# Reshaping a nanobody's interface with ribosomal protein bS6

The starting design was a nanobody placed against bS6, a protein of the bacterial small ribosomal subunit. All structures and binding effects described here were computed rather than measured.

Target: MFPKNYETVFILTPVLSDAQMKDAVDKFRKVLTDNGAELIHEESMGLRKLAYTIQHKNTGYYQLFEFKAPGTIVEKLNTEYLRDERVIRHLTTALDKHAVEYNERKRKGLVGKKKQQTENAGEAK

Starting nanobody: EVQLVESGGGLVQPGGSLTLSCAASGFTVSKSTMAWYRQAPGKKRELVAGILSKDIINYDDSVKGRFTISRDNAKNSVYLQMNSLRAEDTAVYYCARLPLKYDSDEDDVWGQGTLVTVSS

In silico complex, binder last:
């Protein structure tokens, strides 16, 4: 088994209460943990409007999970998203090593120290 | 053809009541996410109440306890019972069907709006 790192973002319909939103987030957390995913990070991004409009489809409650799992769990997750009327959009993306390291630095408050690093990182040999 | 037609708006005094109706054609209300929105002059359109196909219901905090959303599947219609009306409830009220998935070809459907004026 070769588990990979993933980031999943889903959008819940704006017509949910906070309690109903929490119930939906709890469902998808449980889908991940019941199927053996290692949950690395989660973040509620709240009610948001998309930076662009697709056919007036721009508002909802955004939730992010970062997790490590075999790809078969991603298929299960996508099936559960599609079946759930509360989920109006979702996107799951595999993370490479660079993205994983960036996300870890960001959570530790280390983003913003790149000036002392970038002088030799981008073009140094 | 998919359409929503609101009715029931009008002038009412503070503390009064109105029932808004939304008749749908071209789709089945009971299988849809339906909502009432309102837009006061100079303000953004805001959610008032929503109802999902499994009778999951939500209200904006400003109307909770005063407004009731319901639907009648036999008449393919959605209603908003508005009680204890206040001046700040003055707005154009819109019925909407929201898409179940943003990636689908389904668009939002909006009615023409019905004006509610609460004035002493």
């Amino acid at each position: 088994m070769f588990p990979k790192n993933y980031e999943t973002v889903f959008i819940l319909t704006p017509v949910l209460s906070d309690a109903q939103m929490k119930d939906a987030v709890d469902k998808f957390r449980k889908v991940l943990t019941d199927n053996g995913a290692e949950l690395i990070h989660e973040e509620s991004m709240g009610l948001r409007k998309l930076a662009y409009t697709i056919q007036h489809k721009n508002t909802g409650y955004y939730q992010l999970f970062e997790f490590k799992a075999p790809g078969t769990i991603v298929e299960k997750l996508n099936t559960e998203y599609l079946r759930d009327e509360r989920v109006i959009r979702h996107l799951t993306t595999a993370l490479d090593k660079h993205a994983v390291e960036y996300n870890e630095r960001k959570r530790k408050g280390l983003v913003g120290k790149k000036k002392q690093q970038t002088e030799n990182a981008g073009e140094a040999k | 053809e998919v359409q929503l037609v609101e009715s029931g708006g009008g002038l009412v005094q503070p503390g009064g009541s109105l029932t808004l109706s939304c008749a749908a054609s071209g789709f089945t209300v009971s299988k849809s996410t339906m909502a009432w929105y309102r837009q006061a002059p100079g303000k953004k359109r805001e959610l008032v109440a929503g109802i999902l196909s499994k009778d999951i219901i939500n209200y904006d905090d400003s109307v909770k306890g005063r407004f009731t959303i319901s639907r009648d599947n036999a008449k393919n219609s959605v209603y908003l019972q508005m009680n204890s009306l206040r001046a700040e409830d003055t707005a154009v009220y819109y019925c909407a069907r929201l898409p179940l998935k943003y990636d689908s070809d389904e668009d939002d459907v909006w009615g023409q709006g019905t004006l509610v004026t609460v004035s002493s």

Residues are numbered sequentially along each chain, without an antibody scheme. The nanobody sat mainly on target loops, using two of its complementarity-determining regions (CDRs). In CDR2, Leu52 and Asn58 lay against target Val15, as did framework Leu47, while Ser53 hydrogen-bonded to target Glu85 and the Ile57 backbone to target Gln20. In CDR3, Lys101 bonded to the backbone of target Tyr81, Asp84 and Val87, and Tyr102 rested against target Lys57, Ile88 and Arg89.

Each candidate was built from, and compared with, the template: the best design up to that point.

## Leu100Ile + Tyr102Leu + Asp103Tyr

In a word, the predicted effect of Leu100Ile + Tyr102Leu + Asp103Tyr was neutral, and the template stayed. Within CDR3, Leu102 lost the tyrosine's hydrogen bonds to target Lys57 and Thr59 but kept the backbone pairing with target Ile88. Tyr103 added packing against target Arg89 and a bond to the backbone of target His90, while Ile100 remained peripheral. The gains and losses may have cancelled.

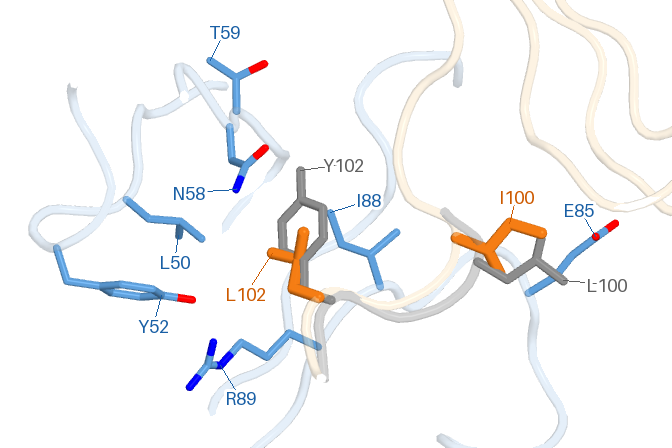
Tyr102Leu and Leu100Ile near target Thr59, Ile88 and Arg89, with old side chains gray, new ones orange and target residues blue. Here and below, any dashes link polar atoms that lie close in one sampled model; the text counts only contacts that most of the models share.

## Leu52His + Asn58Met + Asp103Tyr

The computed outcome of Leu52His + Asn58Met + Asp103Tyr was a less stable complex. No reliable pose emerged, leaving only the old contacts as clues. Histidine put a polar ring where Leu52 had met target Val15, and methionine could not reproduce the hydrogen bond from binder Asn58 to the backbone of target Leu16.

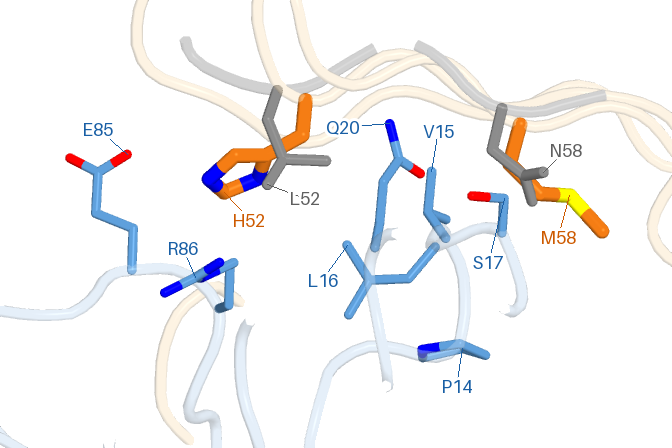
Asn58Met and Leu52His, with target Val15, Leu16, Ser17 and Glu85.

## Thr33Ile + Leu100Thr

Predicted affinity after Thr33Ile + Leu100Thr stood above the template's, and this candidate became the template. In CDR1, Thr33 had only grazed target Thr13 and Val15, whereas the larger, nonpolar isoleucine packed against both. That is a plausible source of the gain, although Thr100, still peripheral, changed alongside it.

The pose also shifted. Binder Leu98 reached target Pro14, and binder Asn58 bonded to the backbone of target Val15. Ser53 lost its bond to target Glu85, and binder Tyr102 largely left the interface.

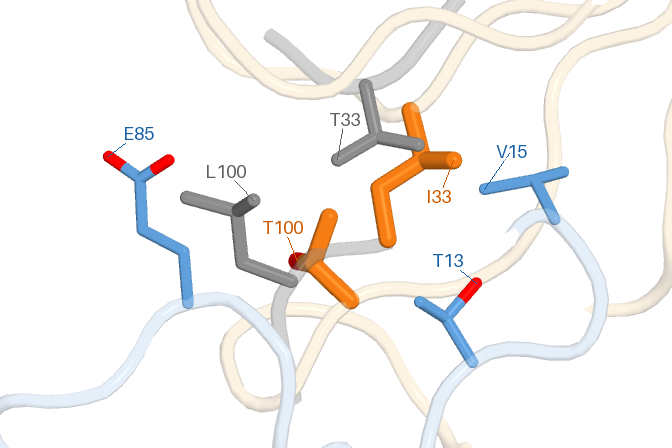
Thr33Ile and Leu100Thr, with target Thr13, Val15 and Glu85.

## Ala35Lys + Asp107Ser

According to the model, Ala35Lys + Asp107Ser likely diminished binding greatly. Lys35 pressed against target Val15, which alanine had only brushed, and binder Leu47 lost its contact there. In CDR3, Ser107 gave up the aspartate's hydrogen bond to target His56. Either that loss or a long, charged side chain crowding a nonpolar patch could have been responsible.

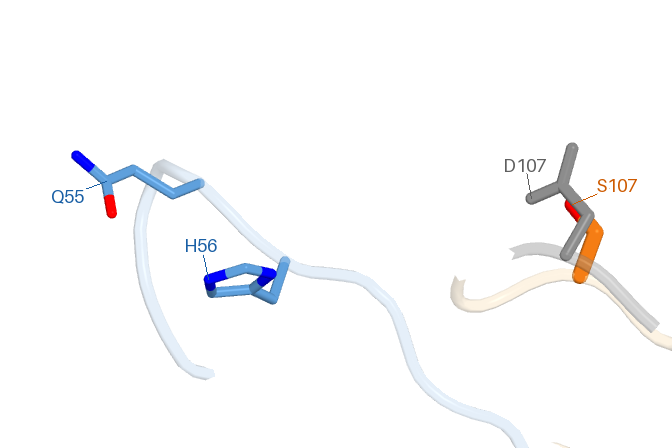
Asp107Ser beside target Gln55 and His56.

## Leu52Phe + Ile56Asn + Asp107Tyr

Leu52Phe + Ile56Asn + Asp107Tyr sharply weakened predicted affinity, and the nanobody could not be placed with confidence. Leu52 had fitted against target Thr13, Glu85 and Arg86, with binder Ile56 at the edge of that patch, and Asp107 had bonded to target His56. The damage could not be assigned to any one substitution.

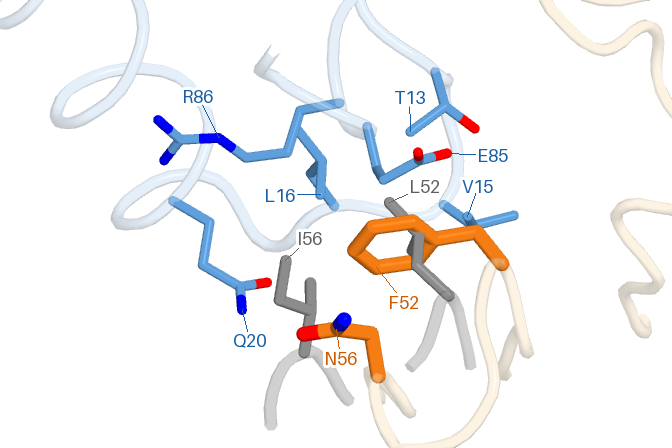
Leu52Phe and Ile56Asn, with target Thr13, Gln20, Glu85 and Arg86.

## Gly50Leu + Lys101Phe

Put briefly, the prediction for Gly50Leu + Lys101Phe was far worse, with no dependable pose. Lys101 had laid its chain along target Leu82 and Ile88 while bonding to the backbone of target Asp84 and Val87. A phenyl ring cannot donate such bonds. Leucine may also have been too large for the space between binder Gly50 and target Val15.

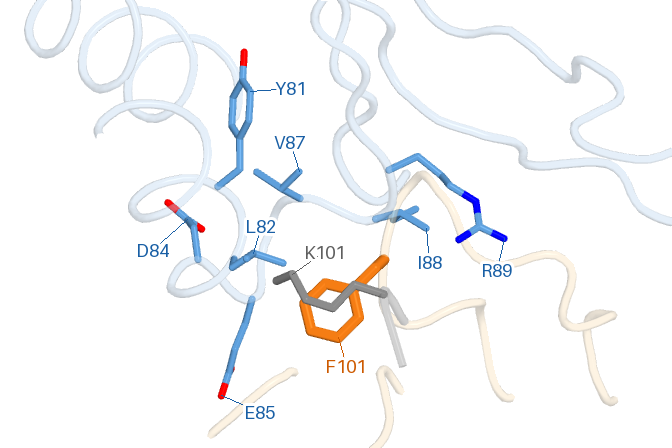
Lys101Phe laid onto the earlier design's pose, with target Leu82, Asp84, Val87 and Ile88.

## Leu52Phe + Asn58Pro

Leu52Phe + Asn58Pro destabilized the modelled complex. Phe52 kept the leucine's packing partners, and Pro58 still lay along target Val15, Leu16 and Ser17. Proline, however, lacked the asparagine's hydrogen bond to the target Val15 backbone, and binder Ile33 lost touch with target Thr13. These losses apparently outweighed a new contact between binder Leu98 and target Val15.

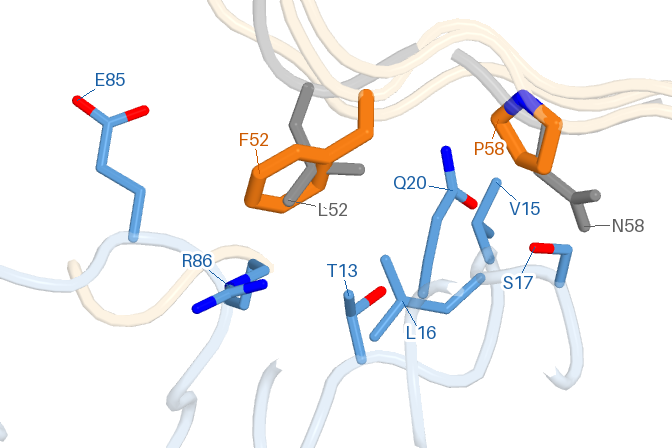
Asn58Pro and Leu52Phe near target Thr13, Val15, Leu16 and Ser17.

## Lys101Val + Ser104Gln

Expected affinity after Lys101Val + Ser104Gln fell below the template's. Val101 touched target Leu82 and paired its backbone with that of target Val87, but no longer reached target Asp84 or Ile88. Gln104 lost the serine's bonds to target Asn58 and Arg89. Binder Ser53 regained target Glu85, which seemingly did not make up for a looser CDR3.

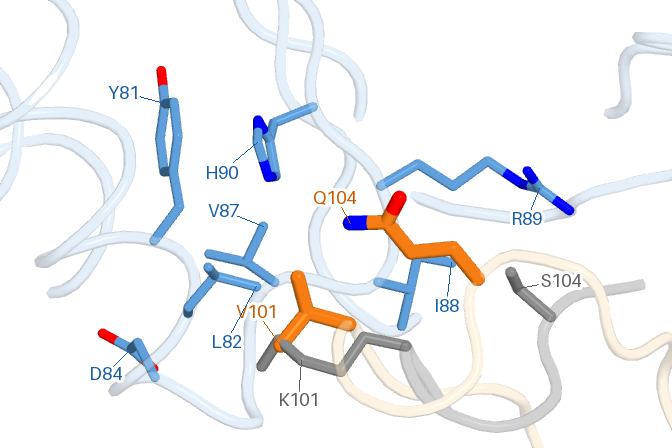
Lys101Val and Ser104Gln, with target Leu82, Asp84, Val87 and Arg89.

## Lys101Tyr + Tyr102Trp

The model suggested that Lys101Tyr + Tyr102Trp probably reduced binding. Both rings found partners: Tyr101 lay against target Leu82, Ile88 and His90, and Trp102 made firmer contact with target Leu82. Yet the lysine's bonds to the target backbone were gone, suggesting that extra packing was a poor exchange for them.

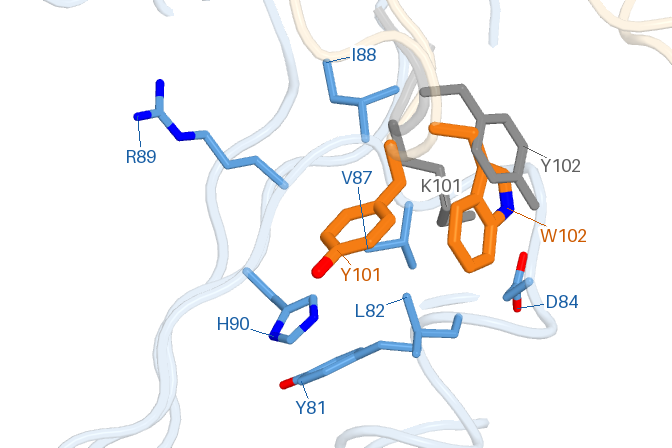
Lys101Tyr and Tyr102Trp beside target Leu82, Ile88 and His90.

## Ile33Thr + Tyr102Gly + Asp107Tyr

Ile33Thr + Tyr102Gly + Asp107Tyr lowered computed affinity. Restoring threonine cost the contact with target Thr13, and Tyr107 traded a hydrogen bond for packing against target His56 and Lys57. Gly102 stayed marginal but may have loosened CDR3, since binder Lys101 lost target Ile88. New contacts from CDR2 to target Glu85 and from binder Pro99 to target Ile88 did not compensate.

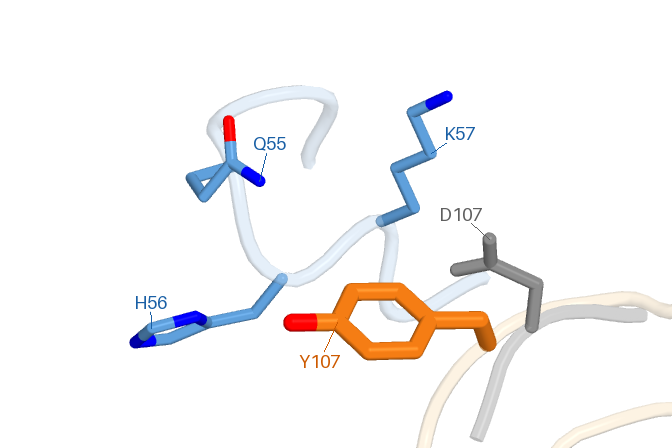
Asp107Tyr beside target Gln55, His56 and Lys57.

## Leu52Phe + Ile56Val + Lys101Asn

The predicted verdict on Leu52Phe + Ile56Val + Lys101Asn was much worse, and no trustworthy pose was found. Asparagine can donate hydrogen bonds but was probably too short to reach target Asp84 and Val87 as lysine had. The two CDR2 substitutions near target Arg86 may have contributed as well.

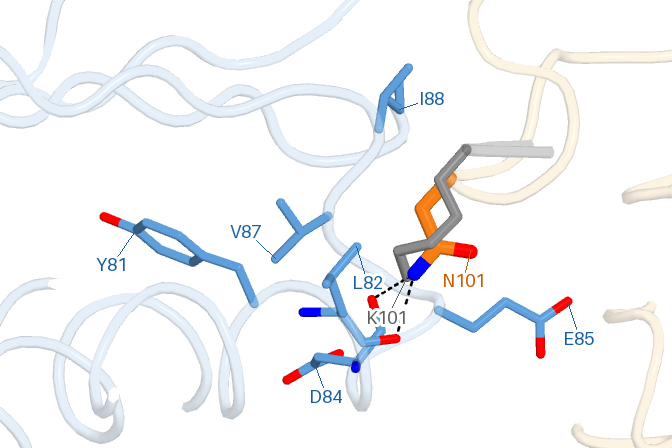
Lys101Asn, with target Leu82, Asp84, Val87 and Ile88.

## Ser53Pro + Ser104Pro

The outcome of Ser53Pro + Ser104Pro was a complex predicted to be more stable, and it became the template. Ser53 had made no lasting contact, whereas Pro53 and its neighbor Lys54 now rested on target Glu85. Pro104 still packed against target Arg89 and bonded through its backbone to target Asn58 and Arg89. Binder Leu98 also reached target Val15. Proline restricts backbone motion, so the pair may have held both loops in suitable shapes.

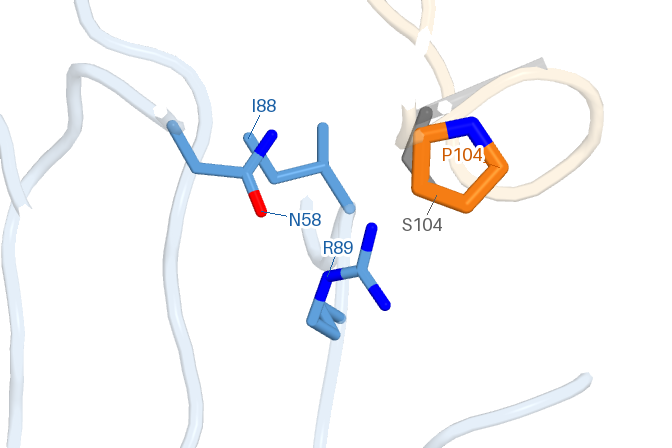
Ser104Pro beside target Asn58, Ile88 and Arg89.

## Ile33Pro + Leu98Phe

By the model's account, Ile33Pro + Leu98Phe likely impaired binding severely. Pro33 only skimmed target Thr13 and Val15, where isoleucine had packed. Phe98 retained the leucine's contacts with target Pro14 and Val15, and binder Ala35 gained one with target Val15. Suspicion therefore fell on the proline, which might also have distorted CDR1.

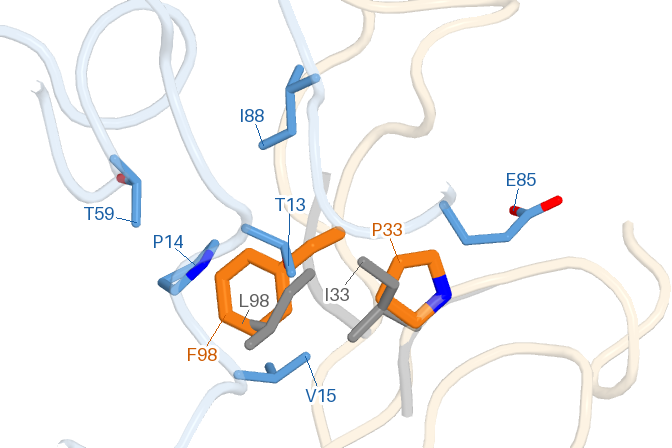
Leu98Phe and Ile33Pro near target Thr13, Pro14 and Val15.

## Pro104Asp + Glu106Phe

Modelled affinity after Pro104Asp + Glu106Phe stood about level with the template's, so neither substitution was kept. Unlike the disengaged glutamate, Phe106 packed against target Tyr52, Ile88 and Arg89, and the backbones of binder Thr100 and Asp103 gained bonds to target Arg89. However, Asp104 lost the proline's contacts, and binder Asp105 lost its salt bridge to that arginine. The exchange appeared roughly even.

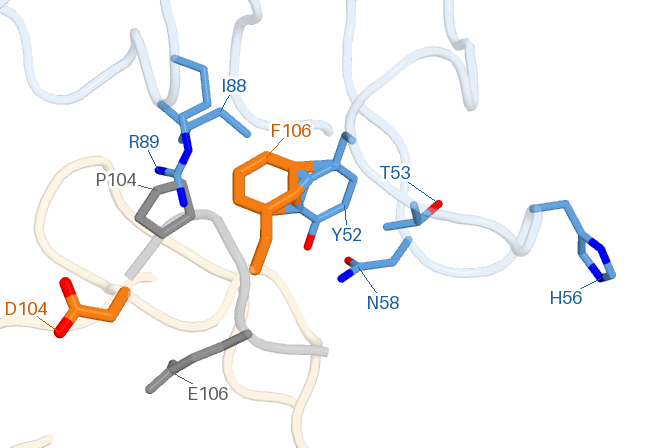
Glu106Phe and Pro104Asp, with target Tyr52, Asn58, Ile88 and Arg89.

## Pro53Tyr + Ile56Glu + Pro99Leu

Pro53Tyr + Ile56Glu + Pro99Leu greatly weakened predicted affinity. Tyr53 still touched target Glu85 and Leu99 remained marginal, but Glu56 lost the isoleucine's packing against target Arg86 and formed no salt bridge in return. The pose shifted: binder Leu52 left target Thr13 and Arg86 for Val15, and binder Ile57 lost its bond to target Gln20. Removing two prolines may have helped unseat the loops.

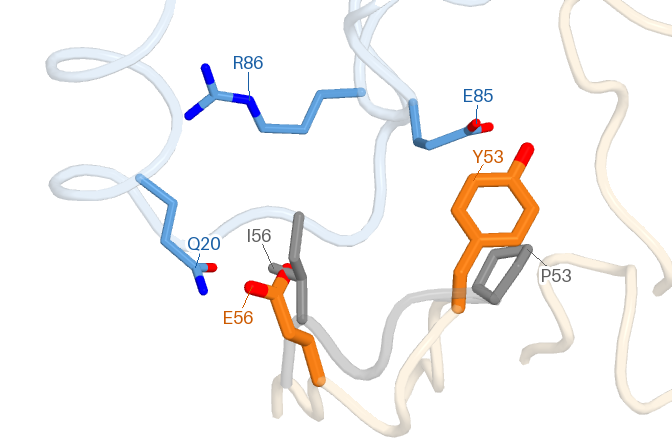
Ile56Glu and Pro53Tyr beside target Gln20, Glu85 and Arg86.

## Pro53Ser + Pro104Ser + Glu106Tyr

In a word, the prediction for Pro53Ser + Pro104Ser + Glu106Tyr was worse. Ser53 hydrogen-bonded to target Glu85, but Ser104 scarcely reached target Arg89, and binder Asp105 lost its salt bridge there. Tyr106 merely brushed target Asn58. The result supported the value of the prolines, though the tyrosine prevented a clean test.

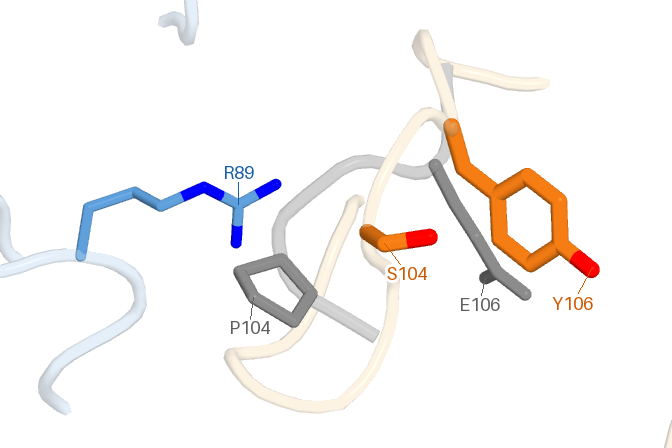
Pro104Ser and Glu106Tyr near target Arg89, with the old binder laid onto the new pose.

## Leu98Phe + Glu106Phe + Asp108Ile

The model indicated that Leu98Phe + Glu106Phe + Asp108Ile likely enhanced binding, and the candidate became the template. Phe98 covered target Pro14 and Val15, as leucine had, while Phe106 added packing against target Ile11 and Arg89. Binder Ala35 reached target Val15, and the backbones of binder Thr100 and Asp103 bonded to target Arg89.

These gains apparently outweighed the loss of that arginine's contacts with binder Pro104 and Asp105, and of binder Leu52's contact with target Thr13. Position 108 made no stable contact before or after, so contacts did not explain any part it played.

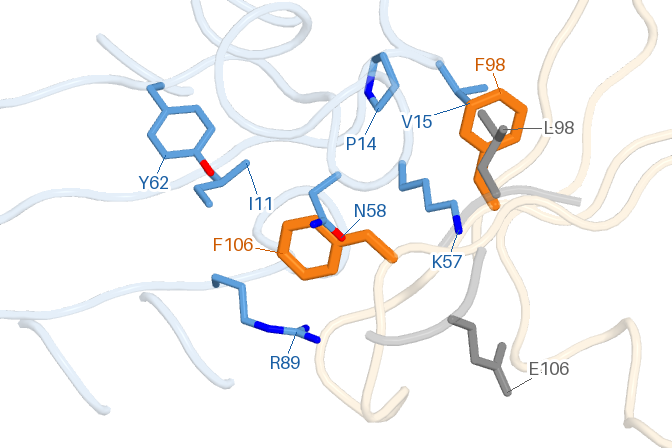
Leu98Phe and Glu106Phe, with target Ile11, Pro14, Val15 and Arg89.

## The final design and what bS6 asks of a binder

This last template was the best design overall, predicted to bind far better than the start and modelled with a confident interface. It carried Thr33Ile + Ser53Pro + Leu98Phe + Leu100Thr + Ser104Pro + Glu106Phe + Asp108Ile.

Final nanobody: EVQLVESGGGLVQPGGSLTLSCAASGFTVSKSIMAWYRQAPGKKRELVAGILPKDIINYDDSVKGRFTISRDNAKNSVYLQMNSLRAEDTAVYYCARFPTKYDPDFDIVWGQGTLVTVSS

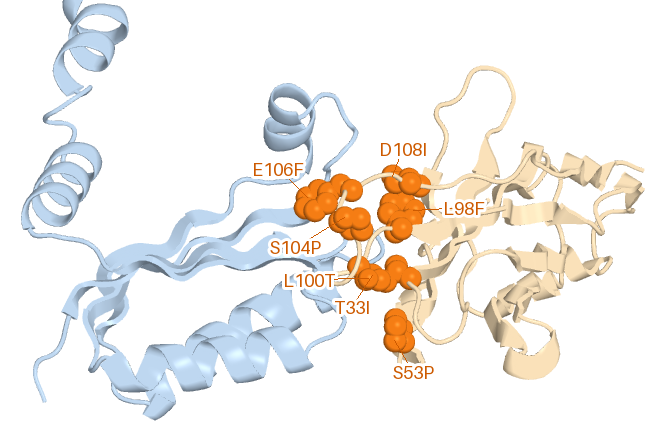
The whole final complex, with the target pale blue, the binder pale orange and side chains that differ from the start as orange spheres.

Because substitutions always came in groups, the preferences of individual positions remain inferences. The predictions favored a nonpolar cradle around target Pro14 and Val15, built from binder Ile33, Leu47, Leu52 and Phe98, with small residues at 35 and 50. Beside it, binder Asn58 supplied an amide to bond with the target backbone, while binder Pro53 and Ile56 offered compact nonpolar surfaces to target Glu85 and Arg86.

In CDR3, the predictions favored lysine at 101, long enough to cross target Leu82 and Ile88 and donate hydrogen bonds to the backbone of target Asp84 and Val87. They also favored backbone bonds to target Arg89, with Phe106 packed alongside in a loop that retained Pro104.

The changes to avoid, on this computed evidence, were replacing binder Lys101, Leu52 or Asn58, shrinking Ile33, adding bulk at 35 or 50, making position 56 polar, and removing Asp107. Every candidate carrying one of these was predicted to bind more weakly than its template.